# Editing a minibinder against a Shuttleworthia cupin domain protein

The target was a cupin domain protein from Shuttleworthia.

Target sequence: MMHGVDAGQVLQLAKLVSFKEGEVNFLKIVESDHMRFAILAFDKNSVLPEHPAPGDAMIFALEGQANLSYEGRDYVLKAGDQFKFDKGGKHLLSTGDSRFIMALVIEKE

Starting binder: SRFEELLAERDVEALARALADGEVTEEEVVDFILGLEHPEELQGSIPREDARLIQAAIERAERLRQ

This is the structural model for those sequences.
């Protein structure tokens, strides 16, 4: 079941979550045994610590810019970009002087 | 949880040793980062200072395992 969203309206996902000063803030739209769907807002100078992806995952960059380390290589994500993680793929996301909003979809087994 | 206790102590070395020894599992860290400890809560956040401490501990633990 999806939470935090109403049917029958045009949505902008980046507007479902706000920035919190000094934090990575997130809203869980779906959290089930089979999938996760969440929106994350990164304040400036924030880090989502390195961890393995709990399943096959897709990141959708919605606003701003972030740095991604994935399996030992570095990338820049900008609004409009997507990035796929395989299950177990180690990744770290960080922001410098720019804020960042992303959507995350994870397929769990 | 042991992870939360170590995080609250702000002791990077102790958390890193717990990670390296398996006392704190990778799953426990992921659950904290992803807000899975409270699955009924729709919103959550990770303060910058917690995130930086966790990342430092992960990096230190990798060096301890070498």
């Amino acid at each position: 079941m999806m939470h935090g969203v109403d049917a029958g309206q045009v949505l902008q996902l980046a507007k479902l979550v706000s920035f919190k000063e000094g934090e990575v803030n997130f809203l869980k739209i779906v959290e089930s045994d089979h999938m996760r769907f969440a929106i994350l807002a990164f304040d400036k100078n924030s880090v989502l610590p390195e961890h393995p992806a709990p399943g096959d995952a897709m990141i959708f960059a919605l606003e701003g810019q972030a740095n991604l380390s994935y399996e030992g290589r570095d990338y820049v994500l900008k609004a409009g970009d997507q990035f796929k993680f395989d299950k177990g793929g180690k990744h770290l996301l960080s922001t410098g002087d720019s804020r960042f909003i992303m959507a995350l979809v994870i397929e769990k087994e | 949880s042991r992870f939360e206790e170590l995080l609250a102590e702000r002791d990077v070395e102790a958390l890193a040793r717990a990670l390296a020894d398996g006392e704190v599992t990778e799953e426990e860290v992921v659950d904290f980062i992803l807000g899975l400890e409270h699955p009924e809560e729709l919103q959550g956040s990770i303060p910058r200072e917690d995130a930086r401490l966790i990342q430092a501990a992960i990096e230190r633990a990798e060096r301890l395992r070498q």

All structures and outcomes here were computed, with each edit's effect inferred from the modelled interface rather than measured.

## 1. Mutant G35L

G35L left predicted binding unchanged. Gly35, in a binder loop, made a backbone hydrogen bond to target Lys28. Leucine kept it and added a contact with target Phe26, but binder Val30, Leu34 and Leu36 each lost a contact, which may have offset the gain. The starting design remained the running best.

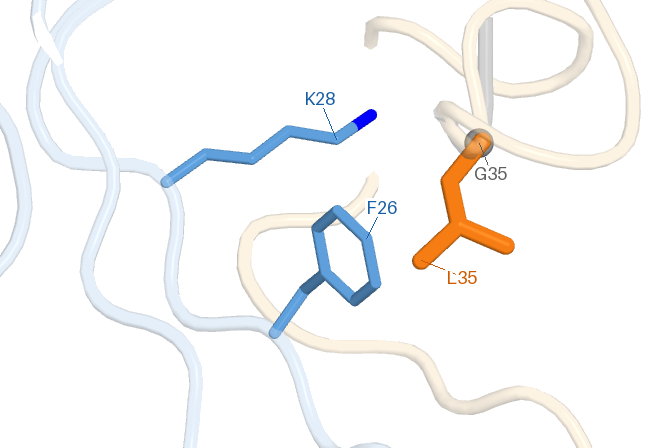
G35L beside target Phe26 and Lys28, with the old side chain gray, the new one orange and target residues blue. Throughout, dashed lines are the polar contacts of just the one model drawn; a bond that most other predictions lack is treated as absent in the text.

## 2. Mutant I54V

I54V was predicted to be tolerated. In the binder's fourth helix, both isoleucine and the smaller valine rested against target Pro49, suggesting that the extra carbon contributed little. The edit was not kept.

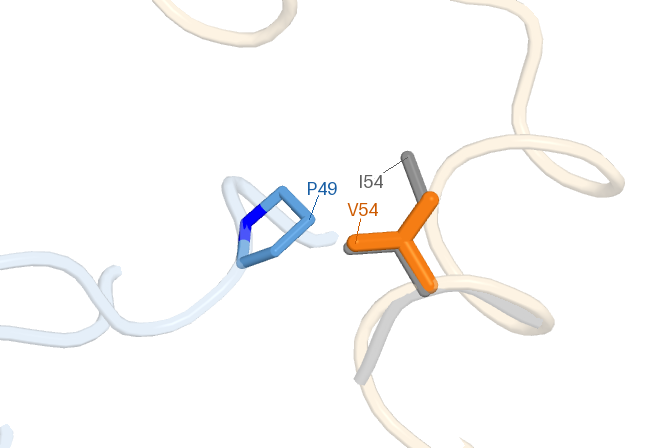
I54V next to target Pro49.

## 3. Mutant H38Y

With H38Y, predicted binding was unchanged. This binder loop residue hydrogen-bonded to target Lys28 through its backbone, which tyrosine could do as well as histidine. The running best kept His38.

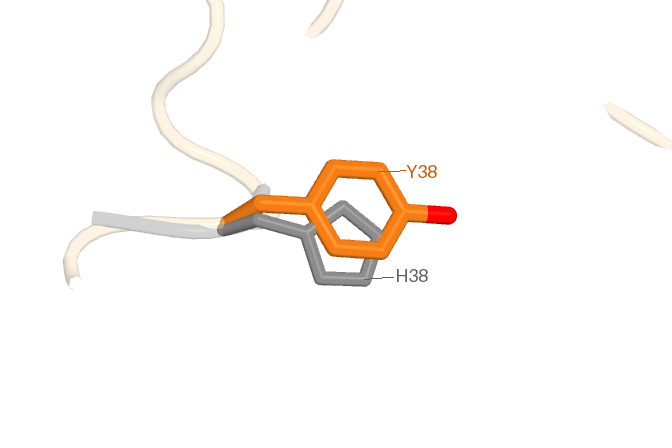
H38Y, with no target residue close enough to be drawn.

## 4. Mutant E41Q

E41Q was also predicted to be tolerated, and was set aside. Binder Glu41, another loop residue, made a backbone hydrogen bond to target Lys28, and glutamine preserved it. The negative charge apparently mattered little, even near a lysine.

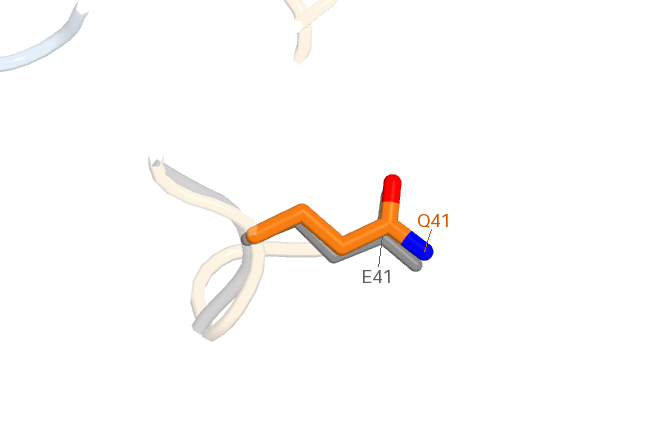
E41Q, with no target residue near enough to appear.

## 5. Mutant A51L

A51L gave a better predicted binder. Ala51, in the binder's fourth helix, touched target Val47 and Pro49, and leucine held both while also reaching target Val24. A few surrounding contacts shifted, but the likeliest explanation was that the longer side chain covered more of this hydrophobic patch, shielding it from water. This mutant became the running best.

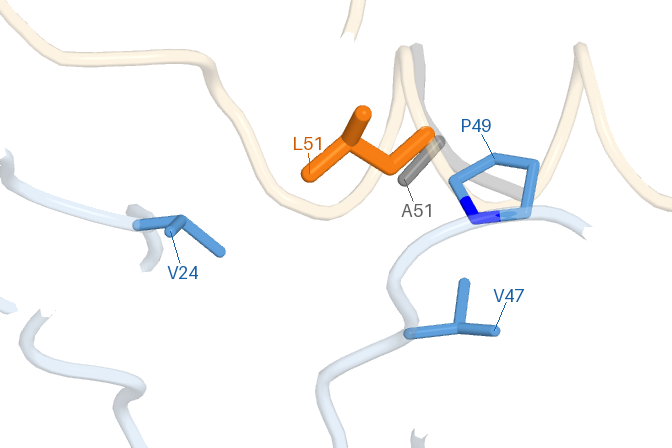
A51L among target Val24, Val47 and Pro49.

## 6. Mutant I58F

I58F reduced predicted binding. Ile58, farther along the binder's fourth helix, only grazed target Pro49 and Glu50, whereas phenylalanine pressed against both. Meanwhile, binder Glu26, Ile33 and Leu34 lost their respective contacts with target Pro52, His51 and Pro54. The ring may have gained its place by nudging the third helix away. Ile58 was retained.

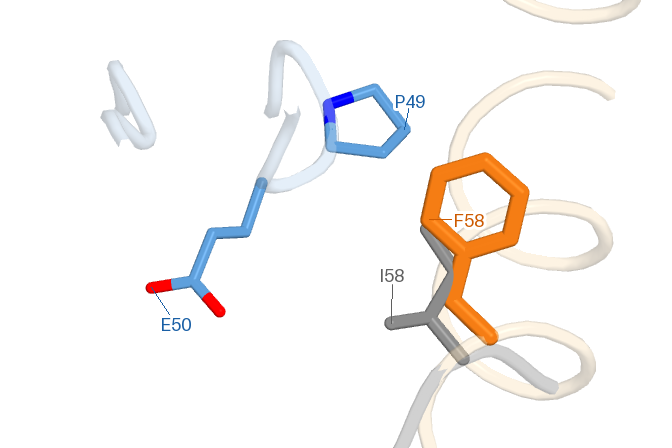
I58F alongside target Pro49 and Glu50.

## 7. Mutant I46L

Predicted binding was unchanged by I46L. Ile46 lay in the binder's strand, paired backbone to backbone with target Val24. Leucine maintained that hydrogen bond, so the side chain's branching seemed unimportant. The running best stayed the same.

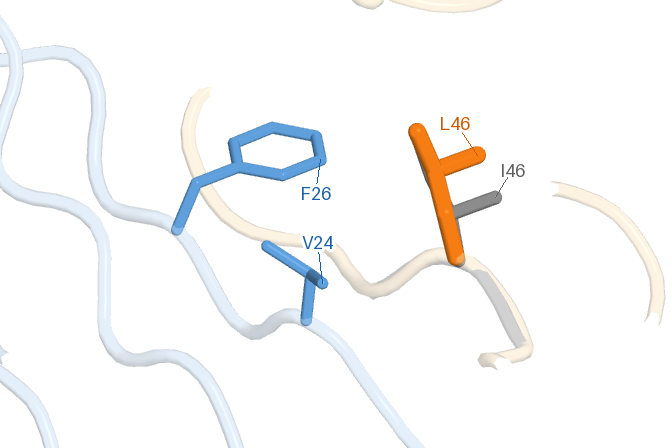
I46L near target Val24 and Phe26.

## 8. Mutant Q55V

Q55V was predicted to be damaging and was dropped. From the binder's fourth helix, Gln55 lay against target Pro49 and Leu92 and hydrogen-bonded to the backbone of target Glu50. Valine touched target Val47 and Pro49, but was too short for Leu92 and had no polar group for the bond. Those losses probably outweighed its new contact.

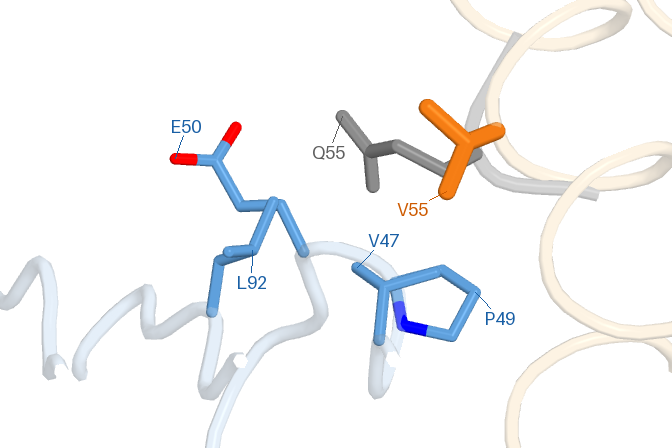
Q55V with target Val47, Pro49, Glu50 and Leu92.

## 9. Mutant V30E

V30E produced a poorer predicted binder. Val30, in the binder's third helix, sat against target His51, and glutamate touched both His51 and target Pro54. The contacts alone did not explain the decline, though partly burying a charge without a bonding partner could have been costly. Valine stayed.

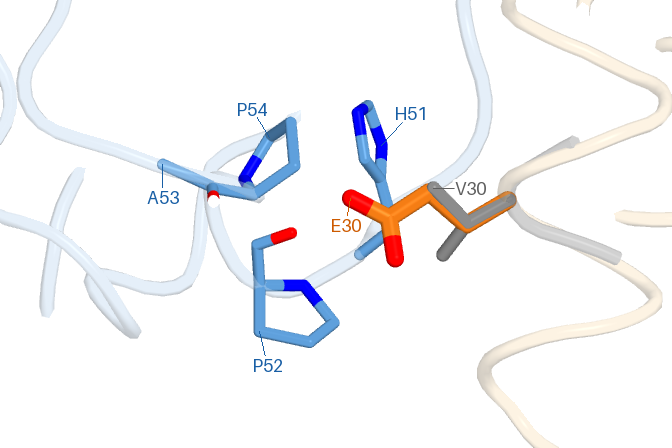
V30E facing target His51, Pro52, Ala53 and Pro54.

## 10. Mutant L42Q

L42Q was predicted to be tolerated but was not adopted. In the binder's loop, Leu42 touched target His3 and formed a backbone-to-backbone hydrogen bond with target Lys28. Glutamine did the same, implying that this position did not need a hydrophobic side chain.

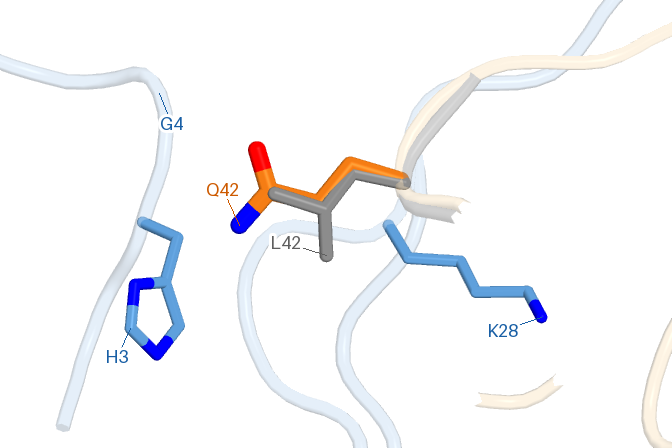
L42Q near target His3, Gly4 and Lys28.

## 11. Mutant L36F

L36F left predicted binding unchanged. Binder Leu36, a loop residue, leaned on target Glu31 and Arg36, and phenylalanine extended this to target Lys28 and Ala38. A larger nonpolar group perhaps had little to gain on such a charged surface. The edit was not carried forward.

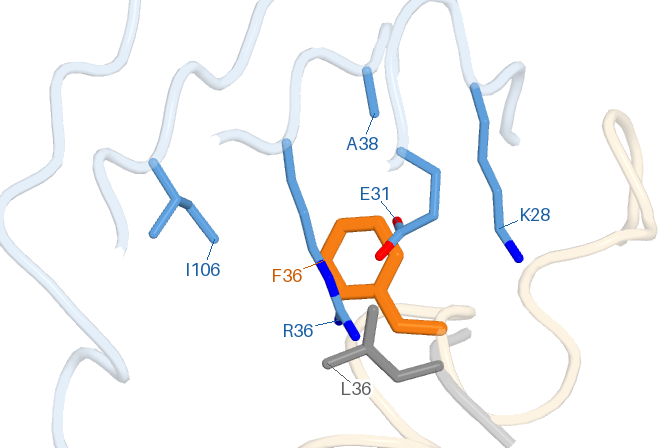
L36F amid target Lys28, Glu31, Arg36, Ala38 and Ile106.

## 12. Mutant I54W

Predicted binding was reduced by I54W. Tryptophan kept the fourth helix's contact with target Pro49 and added target His51, but binder Ile33 lost hold of both, and binder Leu34 lost target Pro54. Since the smaller valine had been tolerated here, the bulky ring probably crowded the third helix. The running best kept Ile54.

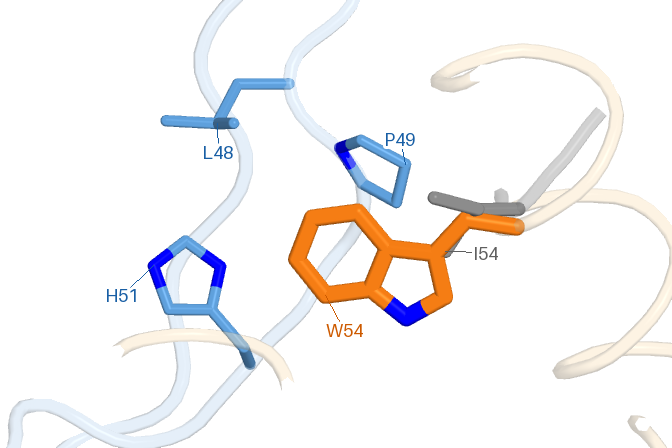
I54W against target Leu48, Pro49 and His51.

## 13. Mutant L36M

L36M improved predicted binding. Where leucine in the binder's loop had rested on target Glu31 and Arg36, methionine only brushed target Arg36 and Lys108. Nearby, binder Leu34 gained a contact with target Leu48. Methionine's own contacts did not account for the improvement, but its flexible, unbranched chain may have let Leu34 settle better than leucine or phenylalanine had. The running best now carried A51L/L36M.

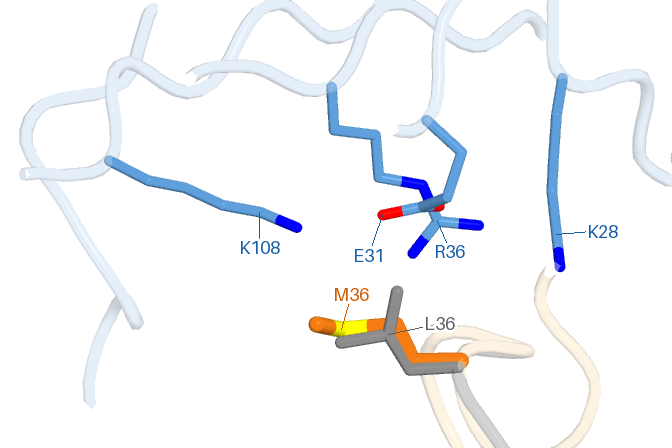
L36M with target Lys28, Glu31, Arg36 and Lys108.

## 14. Mutant G35L

G35L, made on the A51L/L36M design, was predicted to be advantageous. Leucine again kept glycine's backbone hydrogen bond to target Lys28 and met the ring of target Phe26. This time it also made a backbone hydrogen bond to target Arg36, and its neighbours lost no contacts. The adjacent Met36 may have helped the loop accommodate it, although the background also differed at position 51. The edit joined the running best.

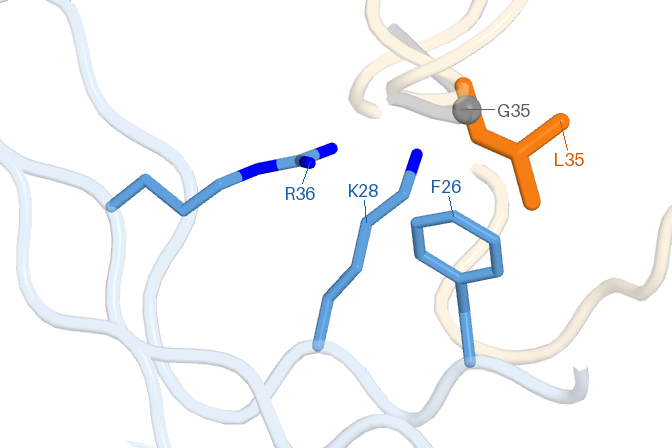
G35L beside target Phe26, Lys28 and Arg36.

## 15. Mutant L42I

With L42I, predicted binding was unchanged. Isoleucine reproduced this binder loop residue's contact with target His3 and its backbone pairing with target Lys28. As with glutamine, the backbone appeared to matter more than the side chain, and Leu42 remained.

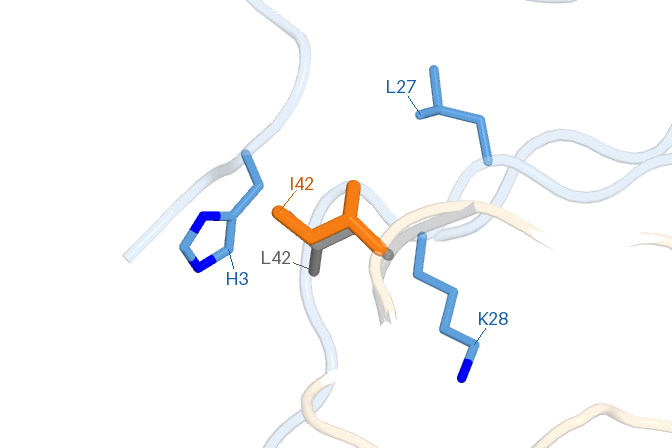
L42I near target His3, Leu27 and Lys28.

## 16. Mutant Q55F

Q55F gave a much poorer predicted binder and was discarded. From the fourth helix, phenylalanine touched target Val47, Pro49 and Leu92 but could not make glutamine's hydrogen bond to the target Glu50 backbone. Valine had lost that same bond, pointing to a need for a polar tip. The ring's bulk may explain the larger drop, since binder Glu26, Leu34 and Leu35 also lost interactions with target Pro52, Leu48 and Arg36, respectively.

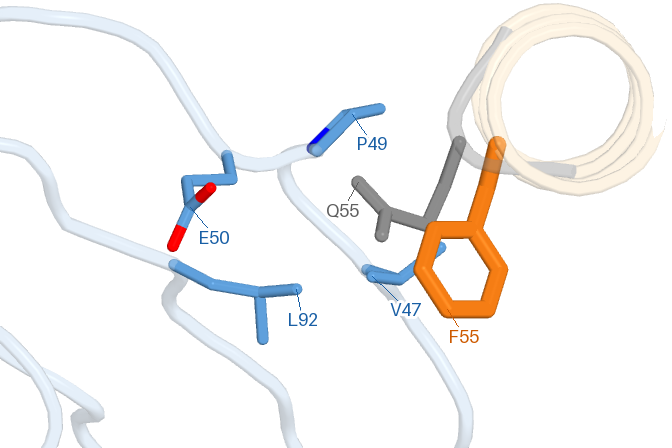
Q55F with target Val47, Pro49, Glu50 and Leu92.

## 17. Mutant L34K

L34K was predicted to be severely damaging. Leu34, in the binder's third helix, nestled against target Leu48, His51 and Pro54, and its backbone hydrogen-bonded to target Arg36. Lysine added a hydrogen bond to His51 and kept everything except the Leu48 contact. Putting a positive charge in this largely hydrophobic site, close to an arginine, probably cost far more than the bond returned. Leu34 was retained.

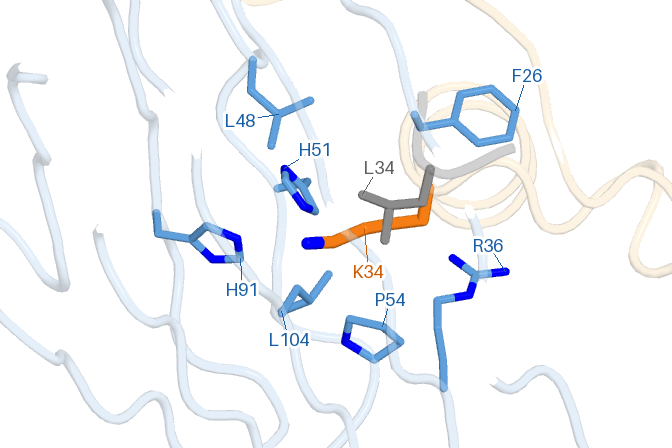
L34K surrounded by target Phe26, Arg36, Leu48, His51, Pro54, His91 and Leu104.

## 18. Mutant L51V

L51V sharply reduced predicted binding and was not kept. Like the original alanine in the fourth helix, valine touched target Val47 and Pro49 but fell short of target Val24. Binder Ser45 also slipped from target Glu23 and Asn25, and binder Leu34 from target Leu48. Leucine's reach seemed to be the important feature, and valine's poorer fit to a helix may have added to the loss.

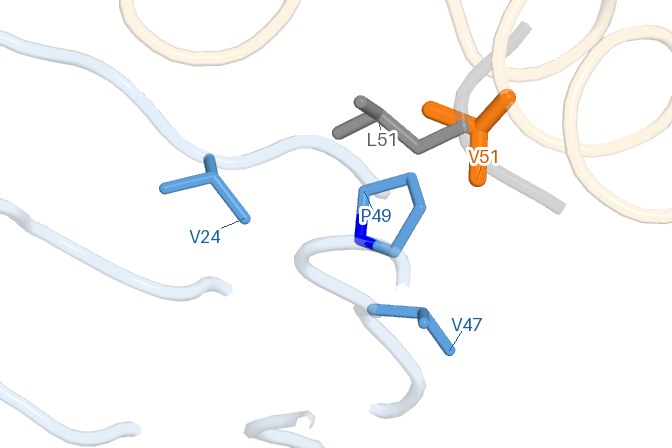
L51V among target Val24, Val47 and Pro49.

## 19. Mutant L34Q

L34Q yielded a poorer predicted binder and was dropped. In the third helix, glutamine kept leucine's contacts with target His51 and Pro54 and its backbone bond to target Arg36, and added hydrogen bonds to Arg36 and His51. Like lysine, however, it lost target Leu48. Both results suggested that new hydrogen bonds could not replace hydrophobic packing here, with the neutral amide paying a smaller penalty than the charge.

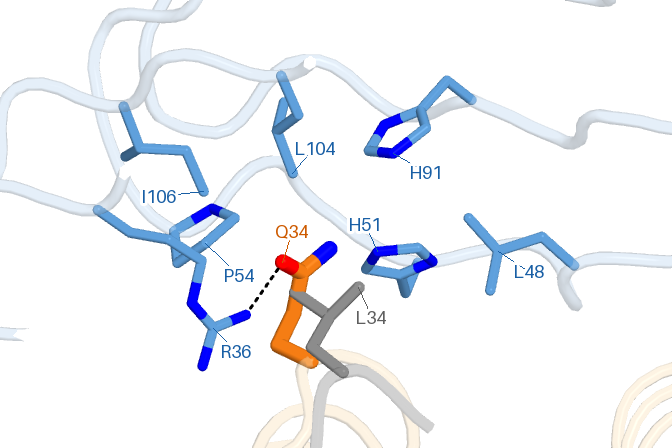
L34Q surrounded by target Arg36, Leu48, His51, Pro54, His91, Leu104 and Ile106.

## What the predictions favored

The best design overall was mutant 14, carrying G35L/L36M/A51L. It was a much better predicted binder than the starting design, and its interface was modelled with confidence.

Final binder: SRFEELLAERDVEALARALADGEVTEEEVVDFILLMEHPEELQGSIPREDLRLIQAAIERAERLRQ

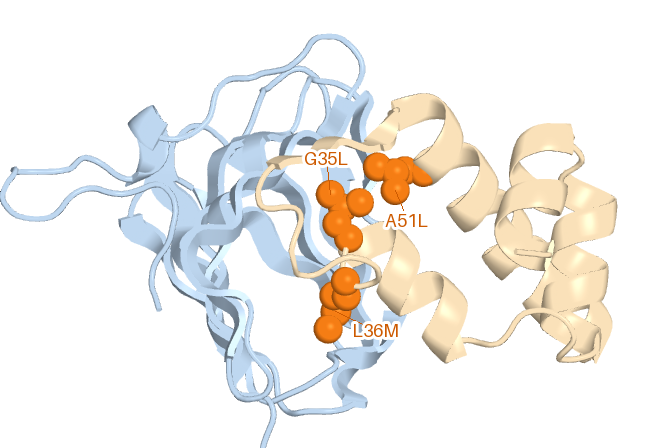
The final complex, with the target pale blue, the binder pale orange and the side chains that differ from the start as orange spheres.

The modelled interface was anchored by backbone pairing, in which binder Leu42, Gly44, Ile46 and Arg48 bonded to target Lys28, Phe26, Val24 and Gly22, respectively. Conservative or polar replacements tried at binder positions 38, 41, 42 and 46 made no difference while their backbone bonds survived. Binder Arg48 also formed a salt bridge with target Asp43, and binder Glu26 with target Lys90, though neither was tested by an edit.

Side-chain choice mattered most around the target stretch from Val47 to Pro54. The predictions favored leucine at binder position 51, long enough to reach target Val24, and leucine at 34, against target Leu48, His51 and Pro54. Position 55 did best with glutamine, whose polar tip could bond to the target Glu50 backbone. Modest aliphatic side chains suited positions 30, 54 and 58. In the binder's loop, the predictions favored flexible methionine at 36 and, once Met36 and Leu51 were present, leucine at 35 against target Phe26.

They disfavored aromatic bulk at binder positions 54, 55 and 58, a negative charge at 30, polar or charged side chains at 34, and shorter ones at 51 or 55. Extra contacts at an edited residue often brought no predicted benefit, especially when its neighbours lost their own.